# Mutations in an antibody Fv against Nocardia RNA polymerase subunit beta

The target is DNA-directed RNA polymerase subunit beta from Nocardia, possibly a single domain of it. The site comprises two helical segments and a short adjoining loop.

Target sequence: MDEGAFGDTPRSRCMFYRRSCGFNAVIDPPELGRIVMRAGSVWAVTMPSRLGQAVKAHMQCTGIALGPVVGHPRSGRWTFLVRPDIEDDDVKLFAEMFRKDVSIAREGAVIALPSPSPNGSIRQWIVPARSDFLPSGLVVVDAVRAWSEVAAQTATAPRYGR

Starting Fv: VH: QVQLVQSGAEVKKPGASVKVSCKAFGYNFTNDGIHWVRQAPGQGLEWVGWIYAEIGLTNYAQKFQGRVTMTRDTSISTAYMELSRLRSDDTAVYYCARLVYTHSDSNIWGQGTMVTVSS VL: DIQMTQSPSSVSASVGDRVTIACRASESVRSYLNWYQQRPGKAPQLLIYAARDLASGVPSRFSGSGSGTDFTLTINSLQPEDFATYYCQQYRRSRPTFGGGTKLEIK

Folding the sequences together gives this model.
């Protein structure tokens, strides 16, 4: 029995990202087991986790397919991985997103991915990457816009019988 | 079998409240939202709101803001819609539904609950 | 909220006819548009999602087209079971909204 067949290591995880998800992932630096990729065929939309939860809920409730979502517990942010269909020179869109505390990782930007090593454990999947599917970047932006219209005060209503 | 089953018909007086239940069978209730849609006799469909079951996040149509409350109990896979200060023009069939379609999750409507508001 | 306008409000047609139903949004909804069929006395059922994609089990005689503000539902070769009311519904904004419906009557 090959010992590598039963482990989830930075190397095997990086290979899974490359082969199954189509990510151009690398381990960098190798000694830390950190897995990253440069935005190219995949871009990223990063936002505060509270906004990310609402965006995820909106997409689920309206039938918009979720793609992979990375959680960053220490910074309290979520990163949605997306297809790069946002125009690189859409200054109004980027300014709008910046005002909402939403950043977009564009061509060449570094995107950090979850790694099973202790040095990579600060990131986790909120929605795991399991295939090469990615939603439109514009679709995620539209979900951000839709949420800005919502009053969500009733989200904490008591459970039945409490 | 995937389905949504609603509570029975209600007859109410103006000014009262009504609470309709919607129990989900055969799918993962907590990973998706439940919409409420009403239809007055002989009229079209009107969206009332949705609740996302995982975290209880709600979103209501502006016309119902302040009169509608949507809740859920994930332990029994049940969503609720309560409408207060009822008027005669609230008389309608109230549906719960998943308004969306994915490969793993079909569009599903409850059978509807007739709510009649009369003096 | 986005207003959805359907036309016509009703249409009469014969079995075998081609019928087209229009839906117009007050602002762009891109392709975030569904079509529902509601037979008398029944709950609505999804026909088309994302403007043009057929829901599972929907016959290929149904098709959807359009993007932005103008959408159409087409029924090629109308069948007796297609007697129903049809609704469009947008989901681009935070609050989904329905069109007023089109009642299809078979002569």
């Amino acid at each position: 029995m090959d010992e590598g067949a039963f482990g989830d290591t930075p190397r095997s995880r990086c290979m899974f990202y490359r082969r199954s998800c189509g990510f151009n992932a690398v381990i960098d630096p190798p000694e830390l087991g950190r897995i990253v990729m440069r935005a190219g065929s995949v871009w990223a939309v990063t936002m505060p986790s509270r906004l990310g939860q609402a965006v995820k809920a909106h997409m689920q409730c309206t039938g918009i397919a979720l793609g992979p979502v990375v959680g960053h517990p220490r910074s309290g942010r979520w990163t949605f991985l997306v297809r790069p269909d946002i125009e690189d020179d859409d200054v109004k869109l980027f300014a709008e997103m910046f005002r909402k505390d939403v950043s977009i990782a564009r061509e060449g930007a570094v995107i950090a991915l979850p790694s099973p090593s202790p040095n990579g454990s600060i990131r986790q999947w909120i929605v795991p990457a399991r295939s090469d599917f990615l939603p439109s970047g514009l679709v995620v932006v539209d979900a951000v816009r839709a949420w800005s219209e919502v009053a969500a005060q009733t989200a904490t209503a008591p459970r039945y019988g409490r | 079998q995937v389905q949504l089953v609603q509570s029975g018909a209600e007859v109410k007086k103006p000014g009262a409240s009504v609470k309709v239940s919607c129990k989900a069978f055969g799918y993962n209730f907590t990973n998706d939202g439940i919409h409420w849609v009403r239809q007055a006799p002989g009229q079209g469909l009107e969206w009332v709101g949705w609740i996302y079951a995982e975290i209880g996040l709600t979103n209501y149509a502006q016309k119902f803001q302040g009169r509608v409350t949507m809740t859920r109990d994930t332990s029994i896979s049940t969503a609720y819609m309560e409408l207060s200060r009822l008027r005669s023009d609230d008389t309608a069939v109230y549906y719960c539904a998943r308004l969306v379609y994915t490969h793993s999750d079909s569009n599903i409507w409850g059978q509807g609950t007739m709510v009649t508001v009369s003096s | 909220d986005i207003q959805m306008t359907q036309s016509p409000s009703s249409v009469s047609a014969s079995v075998g006819d081609r019928v087209t139903i229009a839906c117009r949004a007050s602002e762009s909804v891109r392709s975030y548009l569904n079509w529902y069929q509601q037979r008398p006395g029944k709950a609505p059922q999804l026909l088309i999602y994302a403007a043009r994609d057929l829901a599972s089990g929907v016959p290929s005689r149904f098709s959807g087209s359009g993007s932005g503000t103008d959408f159409t539902l087409t029924i090629n070769s109308l069948q007796p079971e297609d007697f129903a009311t049809y609704y469009c519904q947008q989901y681009r904004r935070s609050r989904p909204t329905f069109g007023g419906g089109t009642k299809l009557e078979i002569k």

All structures and binding effects described here come from computation rather than experiment. Binder residues carry the prefix H: (heavy) or L: (light), target residues carry none, and numbering is sequential along each chain. Each variant is built on and compared with the baseline, the best design so far.

## H:V100F + L:A55Y

Following H:V100F + L:A55Y, the complex is predicted to be more stable. In CDR-H3, valine rests against Thr62 and Gly63, whereas phenylalanine keeps only Thr62. Neither residue at L:55 makes a steady contact. The pose shifts, bringing H:Trp50 and L:Ser94 against Trp147 and H:Ile55 against Gln53, which may outweigh losing the L:Arg92 salt bridge to Asp142. This variant becomes the baseline.

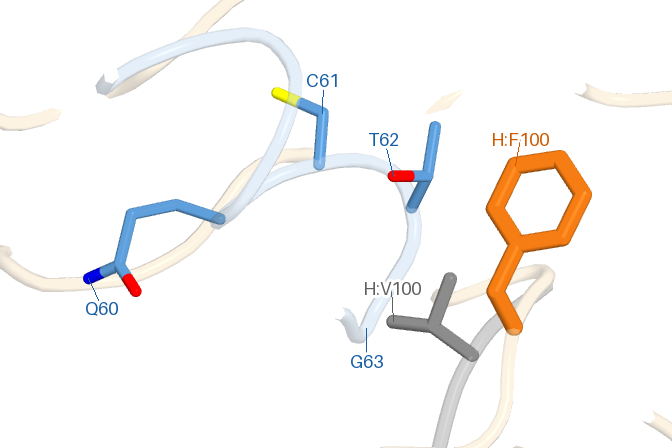
H:V100F near Gln60, Cys61, Thr62 and Gly63, with the old side chain gray, the new one orange and target residues blue. Only one of the repeated predictions is pictured each time, with dashes for its possible hydrogen bonds; some don't hold up in repeat predictions, and the text doesn't count them.

## H:I55F + L:R95G

H:I55F + L:R95G is expected to leave the Fv binding less tightly. The CDR-H2 phenylalanine reaches Lys56 as well as Gln53, but H:Tyr52 loses its hydrogen bond to Lys56. Glycine removes a faint Val150 contact and may loosen CDR-L3, where L:Ser94 leaves Trp147.

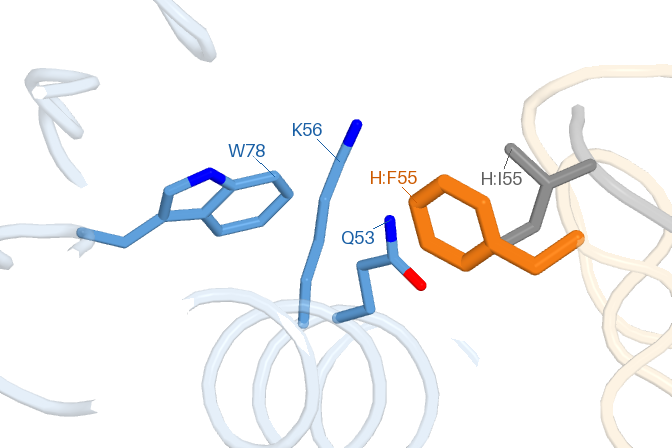
H:I55F near Gln53, Lys56 and Trp78.

## H:L57F + L:R92D + L:S94F

After H:L57F + L:R92D + L:S94F, the binder shows a large loss in predicted affinity. No reliable pose emerges, so explanations are tentative. Baseline L:Ser94 lies against Trp147 and shares a backbone hydrogen bond with Ala146, perhaps leaving little room for a ring. The other two original residues only graze the target, though aspartate at L:92 could repel Asp142.

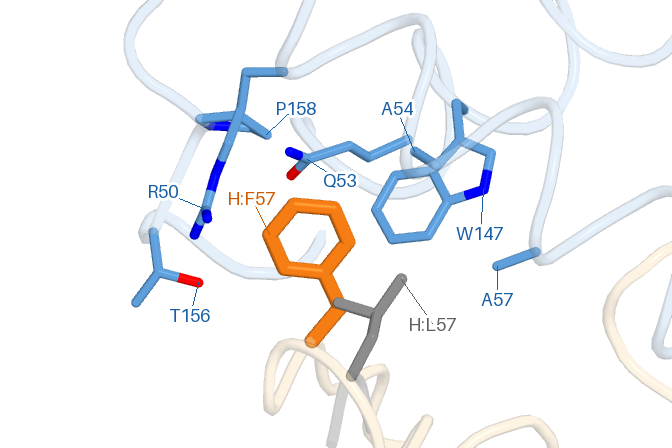
H:L57F near Ala54, Ala57 and Trp147.

## H:F100G + L:Y91S

Variant H:F100G + L:Y91S is predicted to be affinity-lowering. Glycine gives up the phenylalanine's packing on Thr62 and only brushes Gly63, while the CDR-L3 serine still meets Thr62. Removing two aromatic rings probably leaves this patch less well covered.

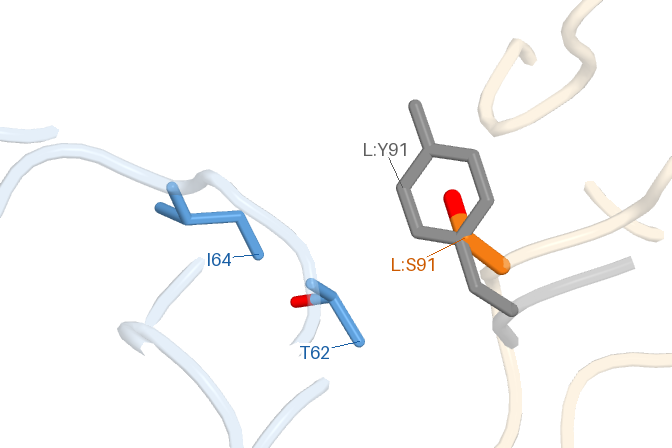
L:Y91S near Thr62 and Ile64.

## H:T30I + H:N31D + H:T102S

Following H:T30I + H:N31D + H:T102S, the modelled complex is less stable. Local contacts do not explain this: H:30 still has no partner, H:31 keeps its backbone hydrogen bond to Gln60, and H:102 still skims Gly63. Elsewhere, H:Trp50 loses Ala57 and Trp147, and H:Ile55 loses Gln53.

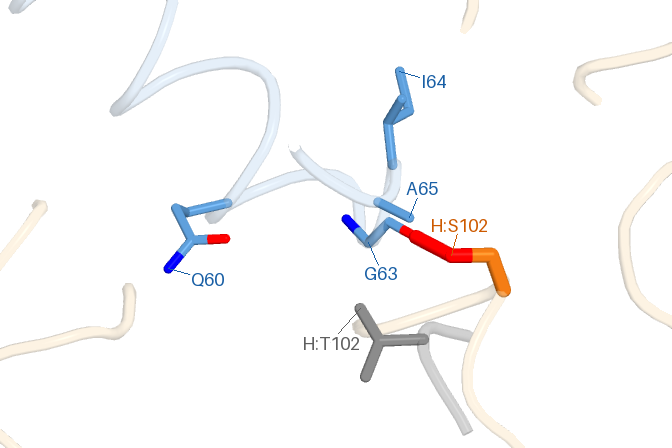
H:T102S near Gly63, Ile64 and Ala65.

## H:G33E + L:E27H + L:Y91H

H:G33E + L:E27H + L:Y91H is expected to leave the Fv binding far less tightly. The variant cannot be placed with confidence. Baseline H:Gly33 sits just against Cys61, where glutamate may not fit, and histidine may not reproduce the packing of L:Tyr91 on Thr62. Any relief from removing L:Glu27 near Glu149 appears insufficient.

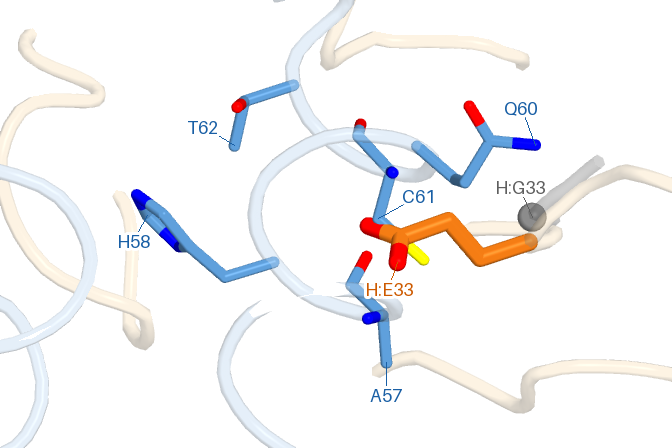
H:G33E, laid onto the baseline pose, near Ala57, His58 and Cys61.

## H:T102L + L:E27R

After H:T102L + L:E27R, predicted affinity falls below the baseline. Leucine trades a light Gly63 contact for packing on Ala65, and arginine removes the like-charge pairing with Glu149 without finding a partner. The cost may lie elsewhere, as H:Trp50 and L:Ser94 leave Trp147 and H:Ile55 leaves Gln53.

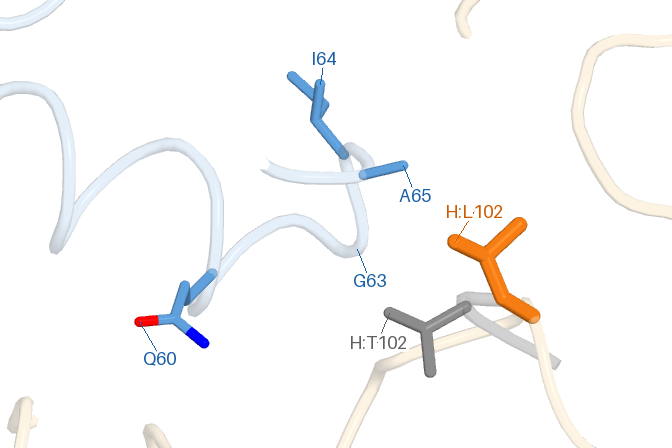
H:T102L near Gly63, Ile64 and Ala65.

## H:N28T + H:N31D + L:Y32F

Variant H:N28T + H:N31D + L:Y32F is computed to be strongly affinity-lowering. Contacts at the two CDR-H1 positions are unchanged. In CDR-L1, L:Tyr32 packs against and hydrogen-bonds to Asp142, whereas phenylalanine, lacking the hydroxyl, rests on Val139. That lost bond plausibly contributes, alongside a pose shift in which H:Trp50 and H:Ile55 lose packing.

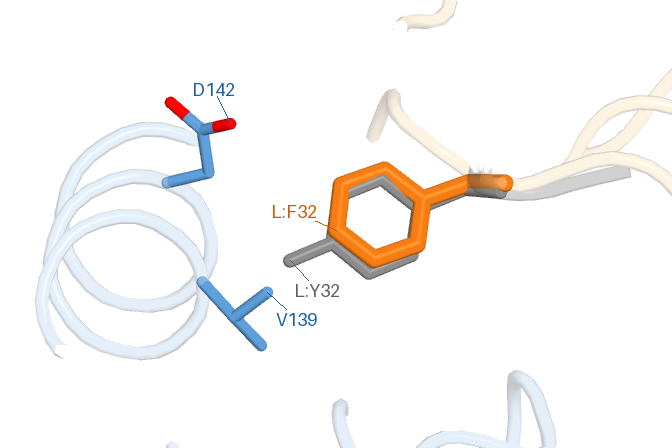
L:Y32F near Val139 and Asp142, with the old binder laid onto the new pose.

## L:S94Y + L:R95Y

Following L:S94Y + L:R95Y, the complex is predicted to be much less stable. L:Tyr94 lies against Glu149 and Gln153, giving up the serine's Trp147 packing and backbone bond to Ala146. L:95 exchanges a marginal Val150 contact for one with Gln153. The rings may keep CDR-L3 from seating closely on the helix.

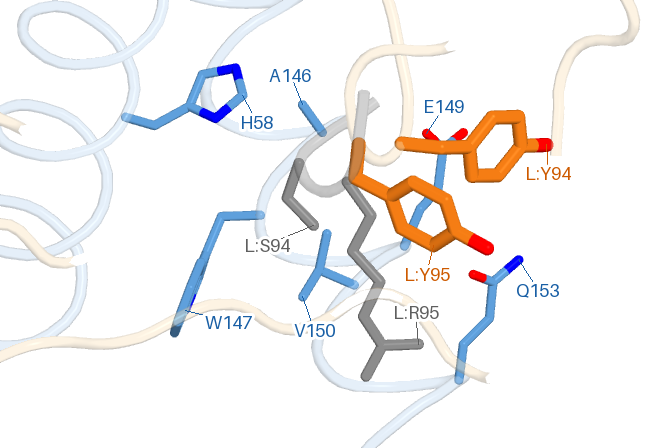
L:S94Y + L:R95Y near Ala146, Trp147, Glu149 and Gln153.

## H:T30I + H:L99M + L:V29I

H:T30I + H:L99M + L:V29I is expected to leave the Fv binding more tightly. Unlike the leucine, H:Met99 engages the target, hydrogen-bonding to Gly63. This bond joins two backbones, so any side-chain effect is probably on CDR-H3 shape. H:30 and L:29 remain without steady contacts, while H:Phe100 moves from Thr62 to Gln60 and L:Arg92 bonds to the Asp142 backbone. All three mutations enter the baseline.

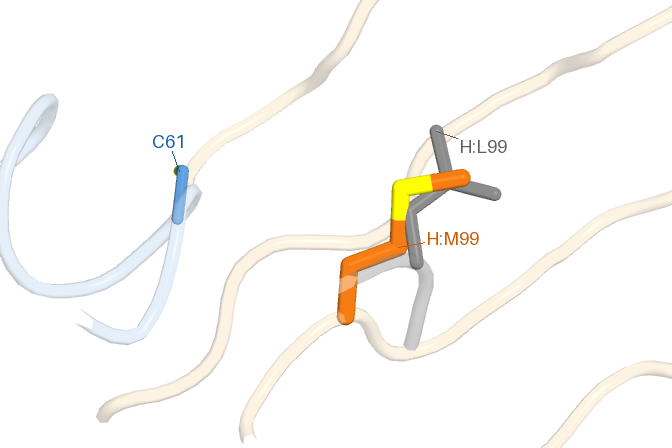
H:L99M near Cys61.

## H:G33M + H:I51V + L:S94I

After H:G33M + H:I51V + L:S94I, predicted affinity drops sharply. There is no dependable pose to inspect. In the baseline, H:Gly33 and H:Ile51 lightly touch Cys61, and L:Ser94 makes two hydrogen bonds to the Ala146 backbone. Methionine may crowd Cys61, and isoleucine at L:94 adds bulk while removing a hydroxyl.

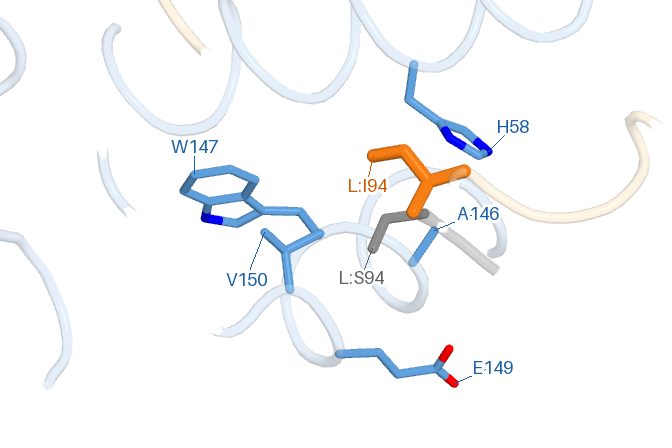
L:S94I near His58, Ala146 and Trp147.

## H:Y52N + L:D53N + L:R92Y

Variant H:Y52N + L:D53N + L:R92Y is modelled as affinity-lowering. H:Asn52 retains Ala57 and Cys61 but hydrogen-bonds to Gln60 instead of Lys56, and L:53 stays unengaged. L:Tyr92 touches Asp142 without the arginine's salt bridge or hydrogen bond. These losses may matter, as may a pose shift in which H:Met99 loses its Gly63 bond.

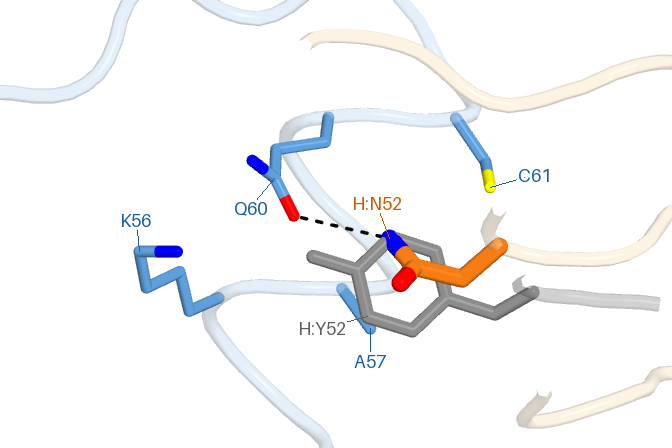
H:Y52N near Lys56, Ala57, Gln60 and Cys61.

## H:G56F + L:S94F

Following H:G56F + L:S94F, the computed complex is far less stable, and its geometry is uncertain. Phenylalanine at L:94 may disrupt the serine's close fit with Ala146 and Trp147. H:Gly56 has no steady target contact, but replacing it could distort CDR-H2.

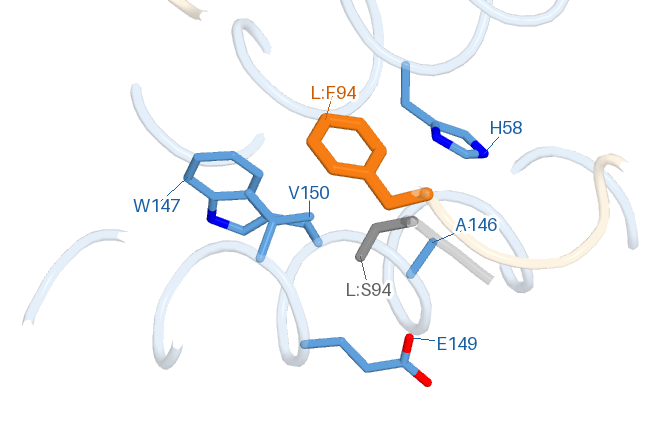
L:S94F near Ala146, Trp147 and Val150.

## H:N28T + H:D32Y + L:P96L

H:N28T + H:D32Y + L:P96L is predicted to tighten binding. Neither CDR-H1 position holds the target before or after. L:Leu96 packs against Thr62, which proline does not, and may fill out this patch. L:Tyr91 gains a backbone hydrogen bond to His58 and H:His35 gains packing on Cys61, although H:Tyr52 loses its Lys56 bond. The three mutations are carried forward.

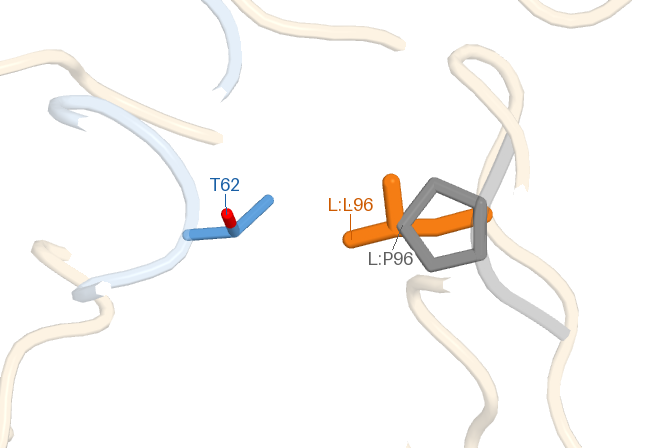
L:P96L near Thr62.

## L:R30H + L:R92Q + L:R93L

After L:R30H + L:R92Q + L:R93L, the binder shows a large loss in computed affinity. Baseline L:Arg30 and L:Arg92 form salt bridges with Asp142, and L:Arg93 forms one with Glu149. Their replacements make only glancing contacts, suggesting that these acidic residues need positively charged partners.

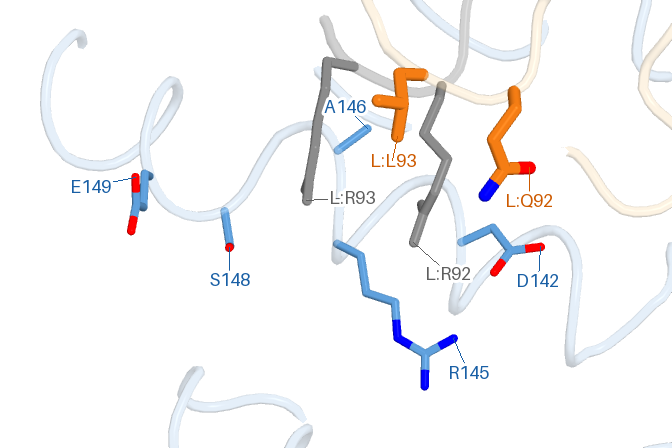
L:R92Q + L:R93L near Asp142, Arg145, Ala146 and Glu149.

## The resulting design and the target's preferences

The best design carries H:N28T + H:T30I + H:D32Y + H:L99M + H:V100F + L:V29I + L:A55Y + L:P96L. Its interface is confidently modelled, and its predicted binding is far better than that of the starting Fv.

Final Fv: VH: QVQLVQSGAEVKKPGASVKVSCKAFGYTFINYGIHWVRQAPGQGLEWVGWIYAEIGLTNYAQKFQGRVTMTRDTSISTAYMELSRLRSDDTAVYYCARMFYTHSDSNIWGQGTMVTVSS VL: DIQMTQSPSSVSASVGDRVTIACRASESIRSYLNWYQQRPGKAPQLLIYAARDLYSGVPSRFSGSGSGTDFTLTINSLQPEDFATYYCQQYRRSRLTFGGGTKLEIK

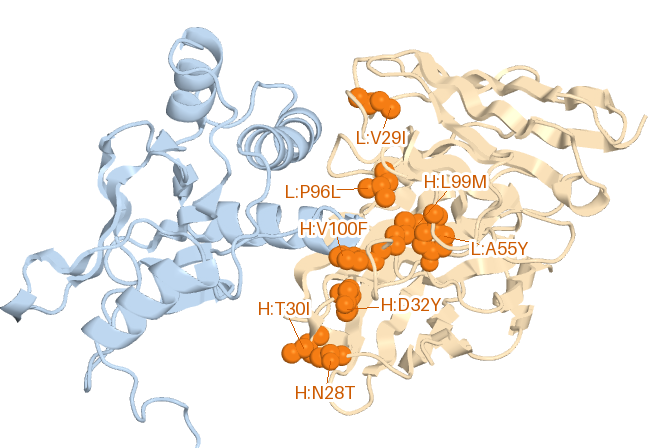
The final complex, with the target pale blue, the binder pale orange and side chains that differ from the start as orange spheres.

No mutation is tested alone, so preferences at single positions are inferred. Along the helix bearing Asp142 and Glu149, the predictions favor arginines at L:30, L:92 and L:93, a hydrogen-bonding tyrosine at L:32, and a small serine at L:94 against Ala146 and Trp147.

From Gln53 to Ile64, they favor aromatic packing by H:Trp50, H:Tyr52, H:Phe100 and L:Tyr91, aliphatic packing by H:Ile55 and L:Leu96, and a backbone bond from H:Met99 to Gly63. They disfavor bulk at L:94 or H:33, smaller residues at L:91, and removal of the positive charges facing the acidic helix. A new contact at the rim is not expected to help if it comes at the expense of this core.